# Swaps in an antibody Fv against cytochrome c

Target, cytochrome c from Alphaproteobacteria: MTPVWAETECNLPTGLGQEAVCTYCVACHSLPIITQQRLSKRVWDEVLVWMVDEQAMPKIATDERALIIDYLANWFGIDKPR

Starting Fv, numbered sequentially along each chain: VH: QVQLVQSGAEVKKPGSSVKVSCKASGGTSDFKEDSWVRQAPGQGLEWMGWIVPVLGYENYAQKFQGRVIITADESSNTAYMELNSLKSEDTAVYYCAKKGLHYDTDDDSYRALAIAIWGQGTMVTVSS VL: DIVLTQTPLSLPVSLGDQASISCRSSQSLVDSNNNTRLHWYLQKPGQSPKLLIYKVSNRASGVPDRFSGSGSGTDFTLKISRVEAEDLGVYFCSQNLVNQPYTFGAGTKLELK

Backbone model:
Amino acid sequence: MTPVWAETECNLPTGLGQEAVCTYCVACHSLPIITQQRLSKRVWDEVLVWMVDEQAMPKIATDERALIIDYLANWFGIDKPR
Amino acid sequence: QVQLVQSGAEVKKPGSSVKVSCKASGGTSDFKEDSWVRQAPGQGLEWMGWIVPVLGYENYAQKFQGRVIITADESSNTAYMELNSLKSEDTAVYYCAKKGLHYDTDDDSYRALAIAIWGQGTMVTVSS
Amino acid sequence: DIVLTQTPLSLPVSLGDQASISCRSSQSLVDSNNNTRLHWYLQKPGQSPKLLIYKVSNRASGVPDRFSGSGSGTDFTLKISRVEAEDLGVYFCSQNLVNQPYTFGAGTKLELK
């Protein structure tokens, strides 16, 4: 087994939920997909559902899921600057 | 209860292109995955591809790669499928379709994961 | 691509008969979340396909309970306990496993003898 799990730098705003997003974002293979979006909280929830259903993202524990949605809505919400 | 209404039948010559529209109404979700499926006369169903407009993702069946372009206009809730370099074997009914995307909060884990909403179909005839 | 093989391709019946349609997949349709991504559709003449059964055995809204689905892994069956005239048409199985092109079986035409 090689130490292939070297962390990719996750350049997201600091805050509650950042680590969880960075963990699951790497599984999705695209940090820019997240940082380029400005979506409502409801639509972010639907994006996470789609990532699990169609992008093989692991199902997220309920408490982590709430943190991720709140983080995404706070930094990449519909009214947030680019 | 999303409804999908497609543009009307078209007759095309070989080598030309067709663009079929699919307008969605009555949806309860901003997130949409749009699939296109065709059916030649008397034949089975053939998946062409899907797009996720919110994310800019697309996936095309290998058979149509390079000839099909699926797009969406979120402001009008309309998806489009364009098929280029038409051949007589492209004569078919073309359907737009969506998965059931709503999450049933009465059953937190319930999702159909299946295409459940179909347009009425658009007949495209390619003949000399 | 995942191949779905339906048998029979034509199923002549009398009204009131029990009907059974088989779908076999070239590989397992179980995803990483333990969903089996096998679905059944009915297409009546001149109509769009209609979802009957999703994830092997779940009836879609408004589908009568005379329709049932079963199976696991690669082998699946759709049953109709008492065929009615409105059930005539072509039945398709379909798969949409993650990271795979969506595919359909060739169809089974349920028709009167």

All structures and effects on binding described here were computed, and none was measured.

Trial 1. Heavy Leu55Ala shortened a CDR-H2 side chain that had rested against target Gln37 and Trp50. The swap was predicted to destabilize the complex and was dropped. No reliable pose emerged, but alanine was probably too short to cover the target's indole ring as leucine had.

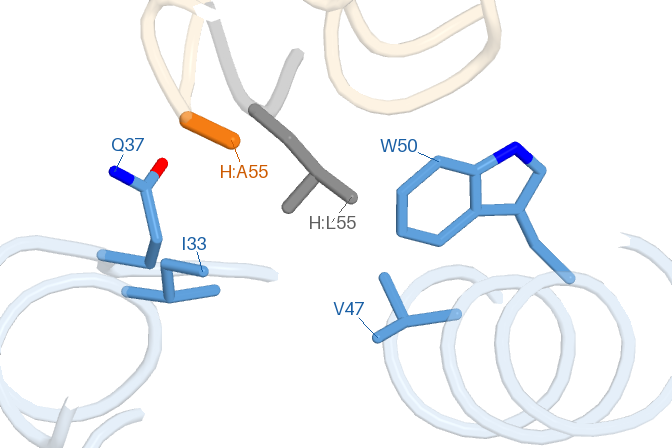
Heavy Leu55Ala is shown with the old side chain in gray, the new one in orange, and target Ile33, Gln37, Val47 and Trp50 in blue. The close-ups each come from a single predicted structure, whose polar contacts are dashed; the description keeps to bonds found in a majority of the models.

Trial 2. Heavy Phe31Tyr/Tyr57Phe/Arg111Lys made a conservative swap in each heavy CDR. Phe31 had touched target Glu46, Val47 and Trp50, with a backbone hydrogen bond to Glu46. Tyr57 had lain against target Ile33 and Trp50, while Arg111 had met target Val49 and formed a salt bridge with Asp53. The result was a predicted loss, and the parent sequence stayed. The variant could not be placed with confidence, and no single swap could be blamed.

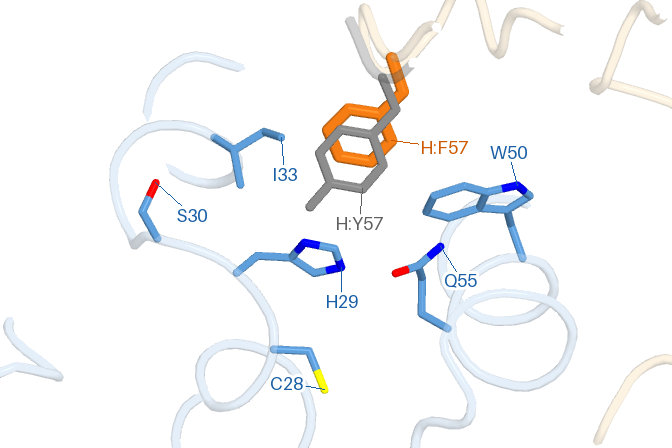
Heavy Tyr57Phe is shown among target residues including His29, Ile33, Trp50 and Gln55.

Trial 3. Light Arg37Leu replaced a CDR-L1 arginine that had hydrogen-bonded to the backbone of target Asp53 and paired with Glu54. A large predicted loss ruled it out. The new contacts were uncertain, but leucine offered neither a positive charge nor a side-chain hydrogen bond, which likely made it a poor partner for this acidic patch.

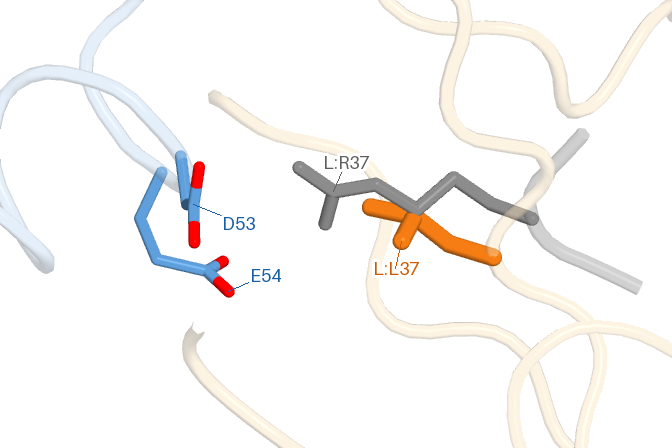
Light Arg37Leu is shown beside target Asp53 and Glu54.

Trial 4. Heavy Arg111Ile removed the CDR-H3 arginine that had leaned on target Val49 and formed a salt bridge with Asp53. It was predicted to stabilize the complex, and the variant became the parent sequence. Isoleucine only grazed Val49, but the surroundings rearranged. Heavy Lys99 took up a salt bridge with target Asp53, heavy Ala112 settled against the same residue, and heavy Ser109 reached target Arg65. Heavy Val54 and Leu113 left target Leu39 and Asp53, respectively, and light Arg37 lost its bridge to target Glu54. The benefit may have come more from this reorganization than from isoleucine's own contact.

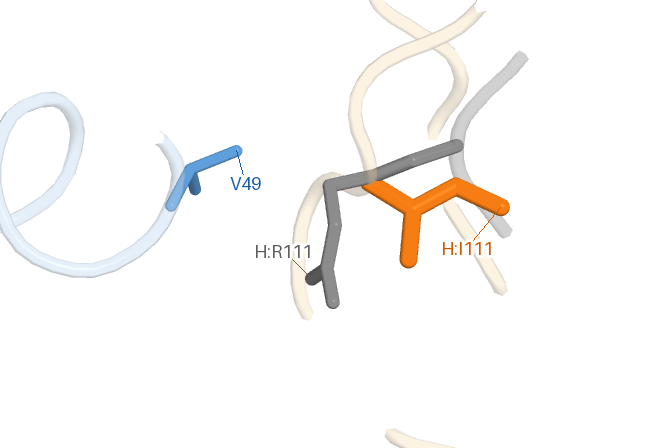
Heavy Arg111Ile is shown near target Val49, with the old binder laid onto the new pose.

Trial 5. Heavy Ala112Leu enlarged the CDR-H3 alanine that sat against target Asp53. This gave a predicted loss and was not kept. Leucine touched target Val49 and Trp50 as well as Asp53, but heavy Ser109 parted from target Arg65. The added bulk may have displaced the loop, at a cost that the new packing did not repay.

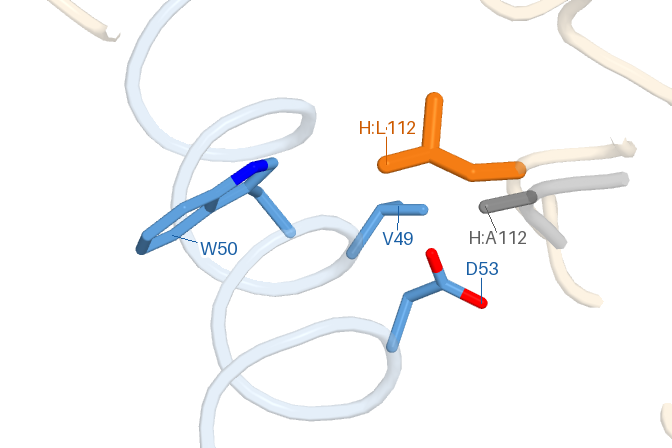
Heavy Ala112Leu is shown with target Val49, Trp50 and Asp53.

Trial 6. Heavy Pro53Ala/Asp106Ser was combined with light Val98Pro. The heavy residues, in CDR-H2 and CDR-H3, had made no lasting target contact, whereas light Val98 in CDR-L3 had touched target Glu54. The set was predicted to destabilize the complex, so the parent sequence stood. Light Pro98 still met Glu54, and the new heavy residues remained unengaged. However, heavy Ser109 lost target Arg65, and light Asn33 lost its packing against target Pro58 and Lys59. Altered loop shapes were a plausible cause, though the responsible swap was unknown.

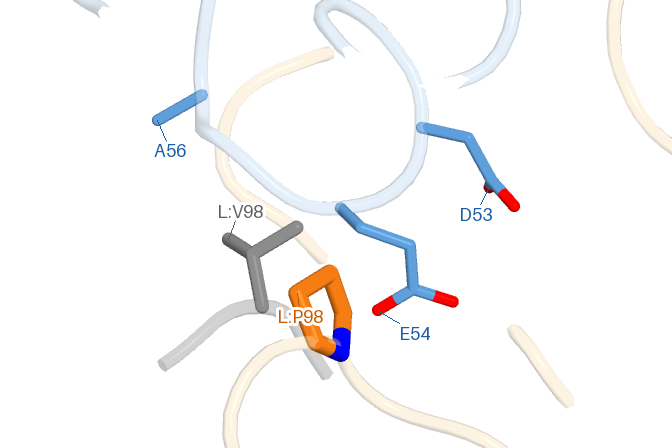
Light Val98Pro is shown with target Asp53, Glu54 and Ala56.

Trial 7. Heavy Ala112Trp put an indole where a methyl group had met target Asp53. A predicted loss followed, and alanine was retained. Like leucine, tryptophan spread over target Val49, Trp50 and Asp53 while heavy Ser109 let go of target Arg65. The repeated pattern suggested that a large residue here disturbed the seating of CDR-H3.

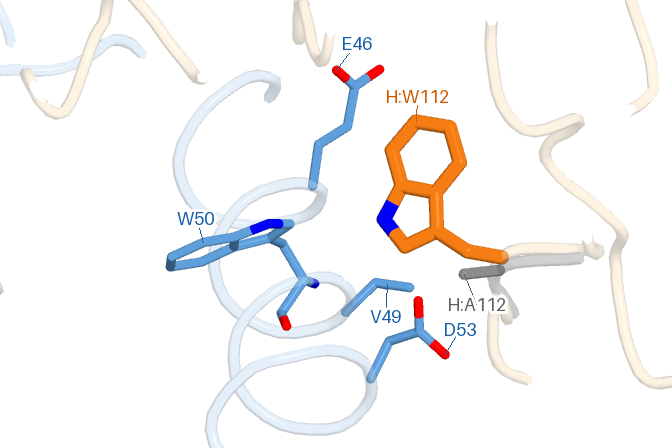
Heavy Ala112Trp is shown beside target Glu46, Val49, Trp50 and Asp53.

Trial 8. Light Asn33Asp changed a CDR-L1 residue that had hydrogen-bonded to the backbone of target Met57 and Lys59 and nestled against Pro58 and Lys59. It was predicted to destabilize the complex greatly and was discarded. No dependable pose was obtained. Aspartate has nearly the shape of asparagine but cannot donate side-chain hydrogen bonds, so it probably failed to satisfy the backbone carbonyls of this target loop.

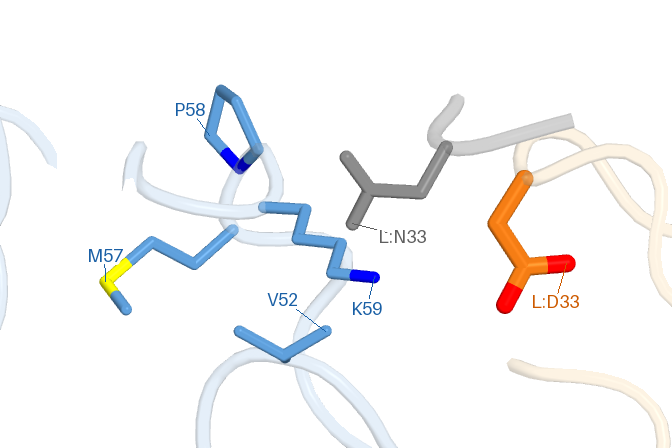
Light Asn33Asp is shown with target Val52, Met57, Pro58 and Lys59.

Trial 9. Heavy Leu55Phe replaced a leucine that by then touched target Gln37, Val47 and Trp50. The outcome was a predicted loss, leaving the parent sequence unchanged. The ring kept those partners and added target Ile33, while light Asn33 no longer packed against target Lys59. These contacts did not clearly explain the result, but with alanine also disfavored, leucine seemed the closest fit in size and shape.

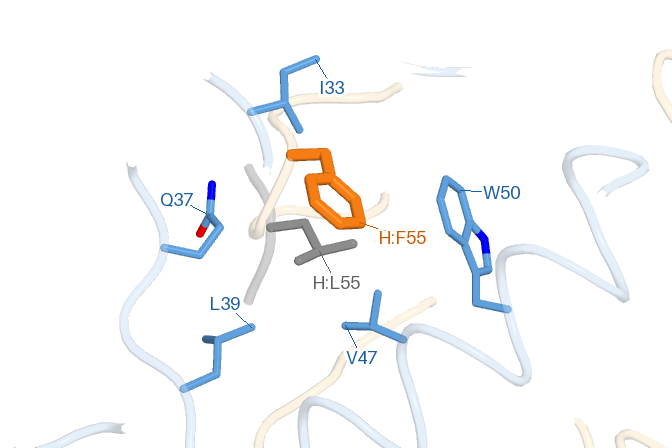
Heavy Leu55Phe is shown among target Ile33, Gln37, Leu39, Val47 and Trp50.

Trial 10. Heavy Asp30Trp exchanged a CDR-H1 aspartate that lay against target Val43. Predicted stability was essentially unchanged, and the swap was not adopted. Tryptophan merely brushed target Arg42 and Glu46, and light Asn33 lost its packing with target Lys59. The ring probably buried too little surface to help.

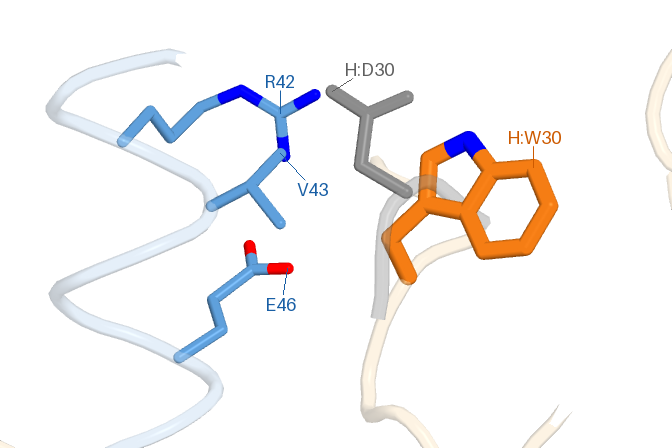
Heavy Asp30Trp is shown near target Arg42, Val43 and Glu46.

Trial 11. Heavy Val52Phe/Tyr57Leu was combined with light Val98Pro. In CDR-H2, Val52 had touched target Trp50, and Tyr57 had touched target Ile33 and Trp50; light Val98 had met target Glu54. A predicted gain made this the parent sequence. Heavy Phe52 spanned target Val47 and Trp50, heavy Leu57 kept the tyrosine's partners, and light Pro98 added target Ala56. Nearby, heavy Trp50 gained a hydrogen bond to target Glu54, and heavy Val54 closed onto target Leu39 and Val43. Fuller coverage of the helix's hydrophobic face was a likely reason, although the trial did not separate the swaps.

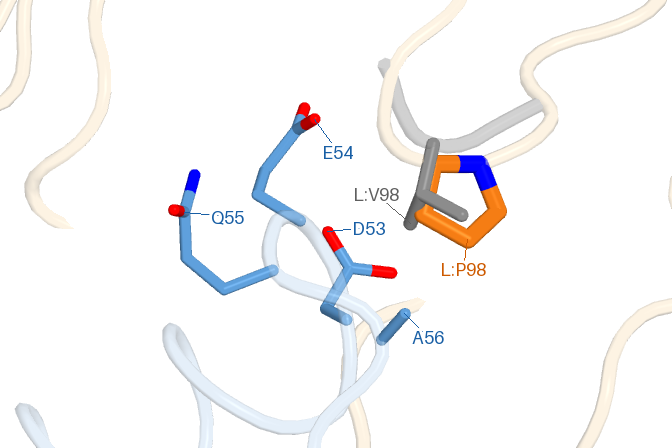
Light Val98Pro is shown beside target Asp53, Glu54, Gln55 and Ala56.

Trial 12. Heavy Phe31Asn/Ala112Leu came with light Gln100Tyr. Heavy Phe31 had rested on target Trp50 and Asp53, and heavy Ala112 on Asp53, while light Gln100 in CDR-L3 had no consistent target partner. The predicted loss was large, and none was carried forward. Heavy Asn31 made only a backbone hydrogen bond to target Glu46, heavy Leu112 covered target Val49, Trp50 and Asp53, and light Tyr100 hydrogen-bonded to target Glu54. Other contacts formed at target Arg42 and Glu46, but hydrogen bonds from heavy Glu33 to target Trp50 and from heavy Trp50 to target Glu54 disappeared. Lost aromatic packing and the already disfavored leucine may both have contributed.

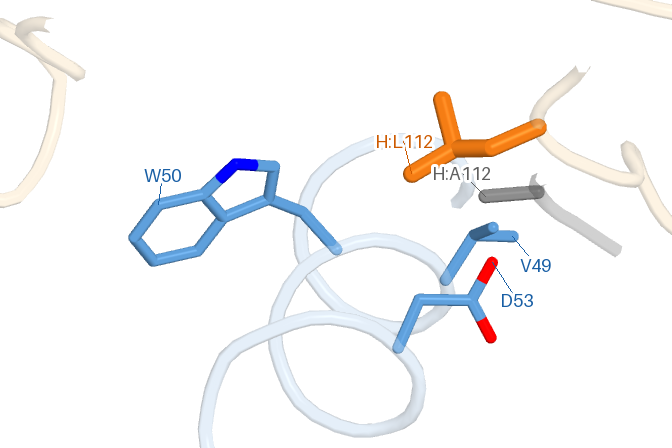
Heavy Ala112Leu is shown against target Val49, Trp50 and Asp53.

Trial 13. Heavy Phe52Leu removed the ring that spanned target Val47 and Trp50. This swap alone was predicted to destabilize the complex severely, so phenylalanine stayed. Leucine held on to target Trp50 but not Val47. Hydrophobicity was apparently not enough in this parent sequence, which seemed to depend on the ring's reach and flat face.

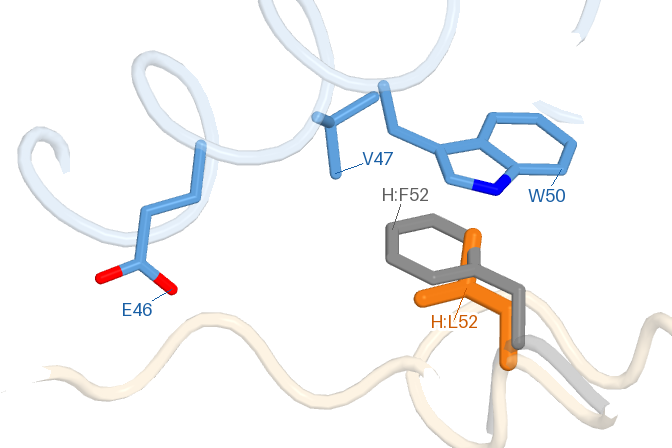
Heavy Phe52Leu is shown with target Glu46, Val47 and Trp50.

Trial 14. Heavy Glu33Pro/Phe52Val/Ala112Ser altered each heavy CDR. Glu33 had hydrogen-bonded to target Trp50 and touched both it and Glu54, despite lying near the like charges of Asp53 and Glu54. Phe52 had covered target Val47 and Trp50, and Ala112 had met target Asp53. The combination brought a large predicted loss and was set aside. The pose shifted: heavy Pro33 had no lasting contact, Val52 touched only target Trp50, and Ser112 hydrogen-bonded to target Asp53. CDR-H1 gained hydrogen bonds to target Ser40 and Arg42, but heavy Phe31 left target Trp50, heavy Val54 left target Val43, and heavy Trp50 lost its bond to target Glu54. Given trial 13, losing the ring plausibly contributed, though its share was unresolved.

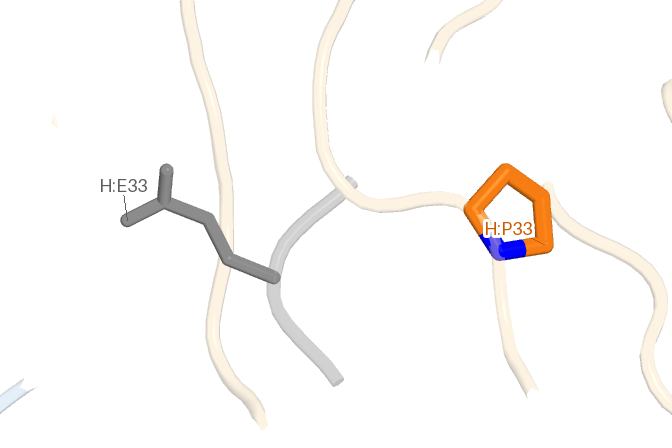
Heavy Glu33Pro is shown with the old binder laid onto the new pose and no target residue close enough to be drawn.

Trial 15. Heavy Ser109Tyr enlarged the CDR-H3 serine that touched target Arg65. Neither a clear gain nor a clear loss was predicted, and the parent sequence was retained. Tyrosine kept that contact and hydrogen-bonded to the backbone of target Ile60. Heavy Phe31 picked up target Val49, but heavy Asp107 lost its packing against target Lys59, so the changes may have offset one another.

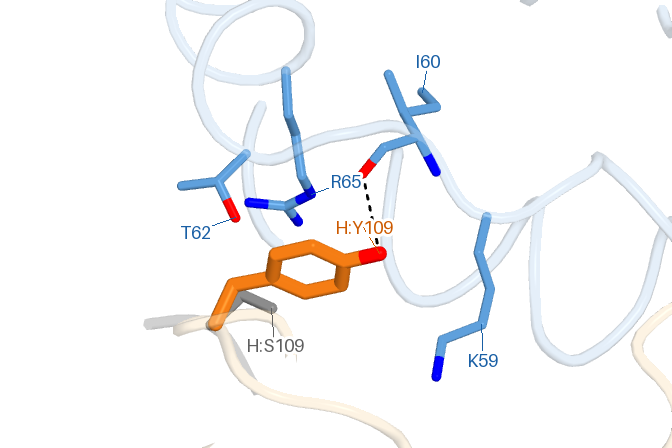
Heavy Ser109Tyr is shown with target Lys59, Ile60, Thr62 and Arg65.

The best design came from trial 11 and carried heavy Val52Phe/Tyr57Leu/Arg111Ile with light Val98Pro. It represented a large predicted gain over the start, with moderate confidence in the modelled interface.

Final sequence: VH: QVQLVQSGAEVKKPGSSVKVSCKASGGTSDFKEDSWVRQAPGQGLEWMGWIFPVLGLENYAQKFQGRVIITADESSNTAYMELNSLKSEDTAVYYCAKKGLHYDTDDDSYIALAIAIWGQGTMVTVSS VL: DIVLTQTPLSLPVSLGDQASISCRSSQSLVDSNNNTRLHWYLQKPGQSPKLLIYKVSNRASGVPDRFSGSGSGTDFTLKISRVEAEDLGVYFCSQNLPNQPYTFGAGTKLELK

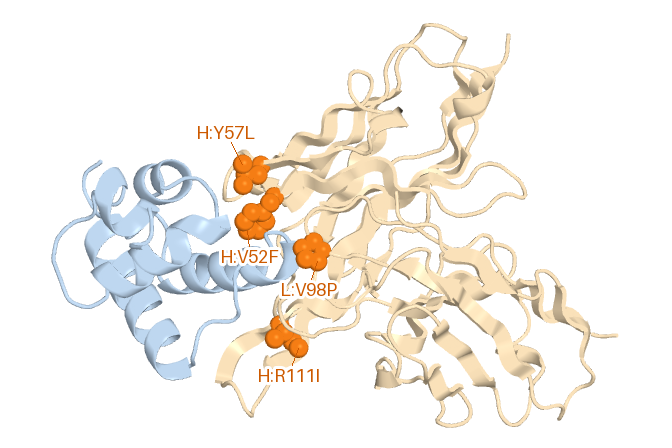
The whole final complex is shown with the target in pale blue, the binder in pale orange, and side chains that differ from the start as orange spheres.

Overall, the predictions favored a closely fitted hydrophobic cover over target Trp50, Val47 and Ile33, supplied by heavy Phe31, Phe52, Leu55 and Leu57. Single swaps supported an aromatic ring at heavy 52 and a medium aliphatic side chain at heavy 55. Target Asp53 and Glu54 were met by positive charges from heavy Lys99 and light Arg37 and by hydrogen bonds from heavy Trp50 and light Tyr102, although only Arg37 was varied. The target backbone at Met57 and Lys59 appeared to need the neutral amide of light Asn33. In CDR-H3, isoleucine was preferred to arginine at heavy 111, and alanine to bulky residues at heavy 112.

The predictions argued against replacing light Arg37 with leucine, making light 33 acidic, shrinking heavy 52, resizing heavy 55 or enlarging heavy 112. Larger aromatics at heavy 30 and 109 brought no predicted benefit, and extra contacts at a swapped residue were, by themselves, a poor guide to predicted stability.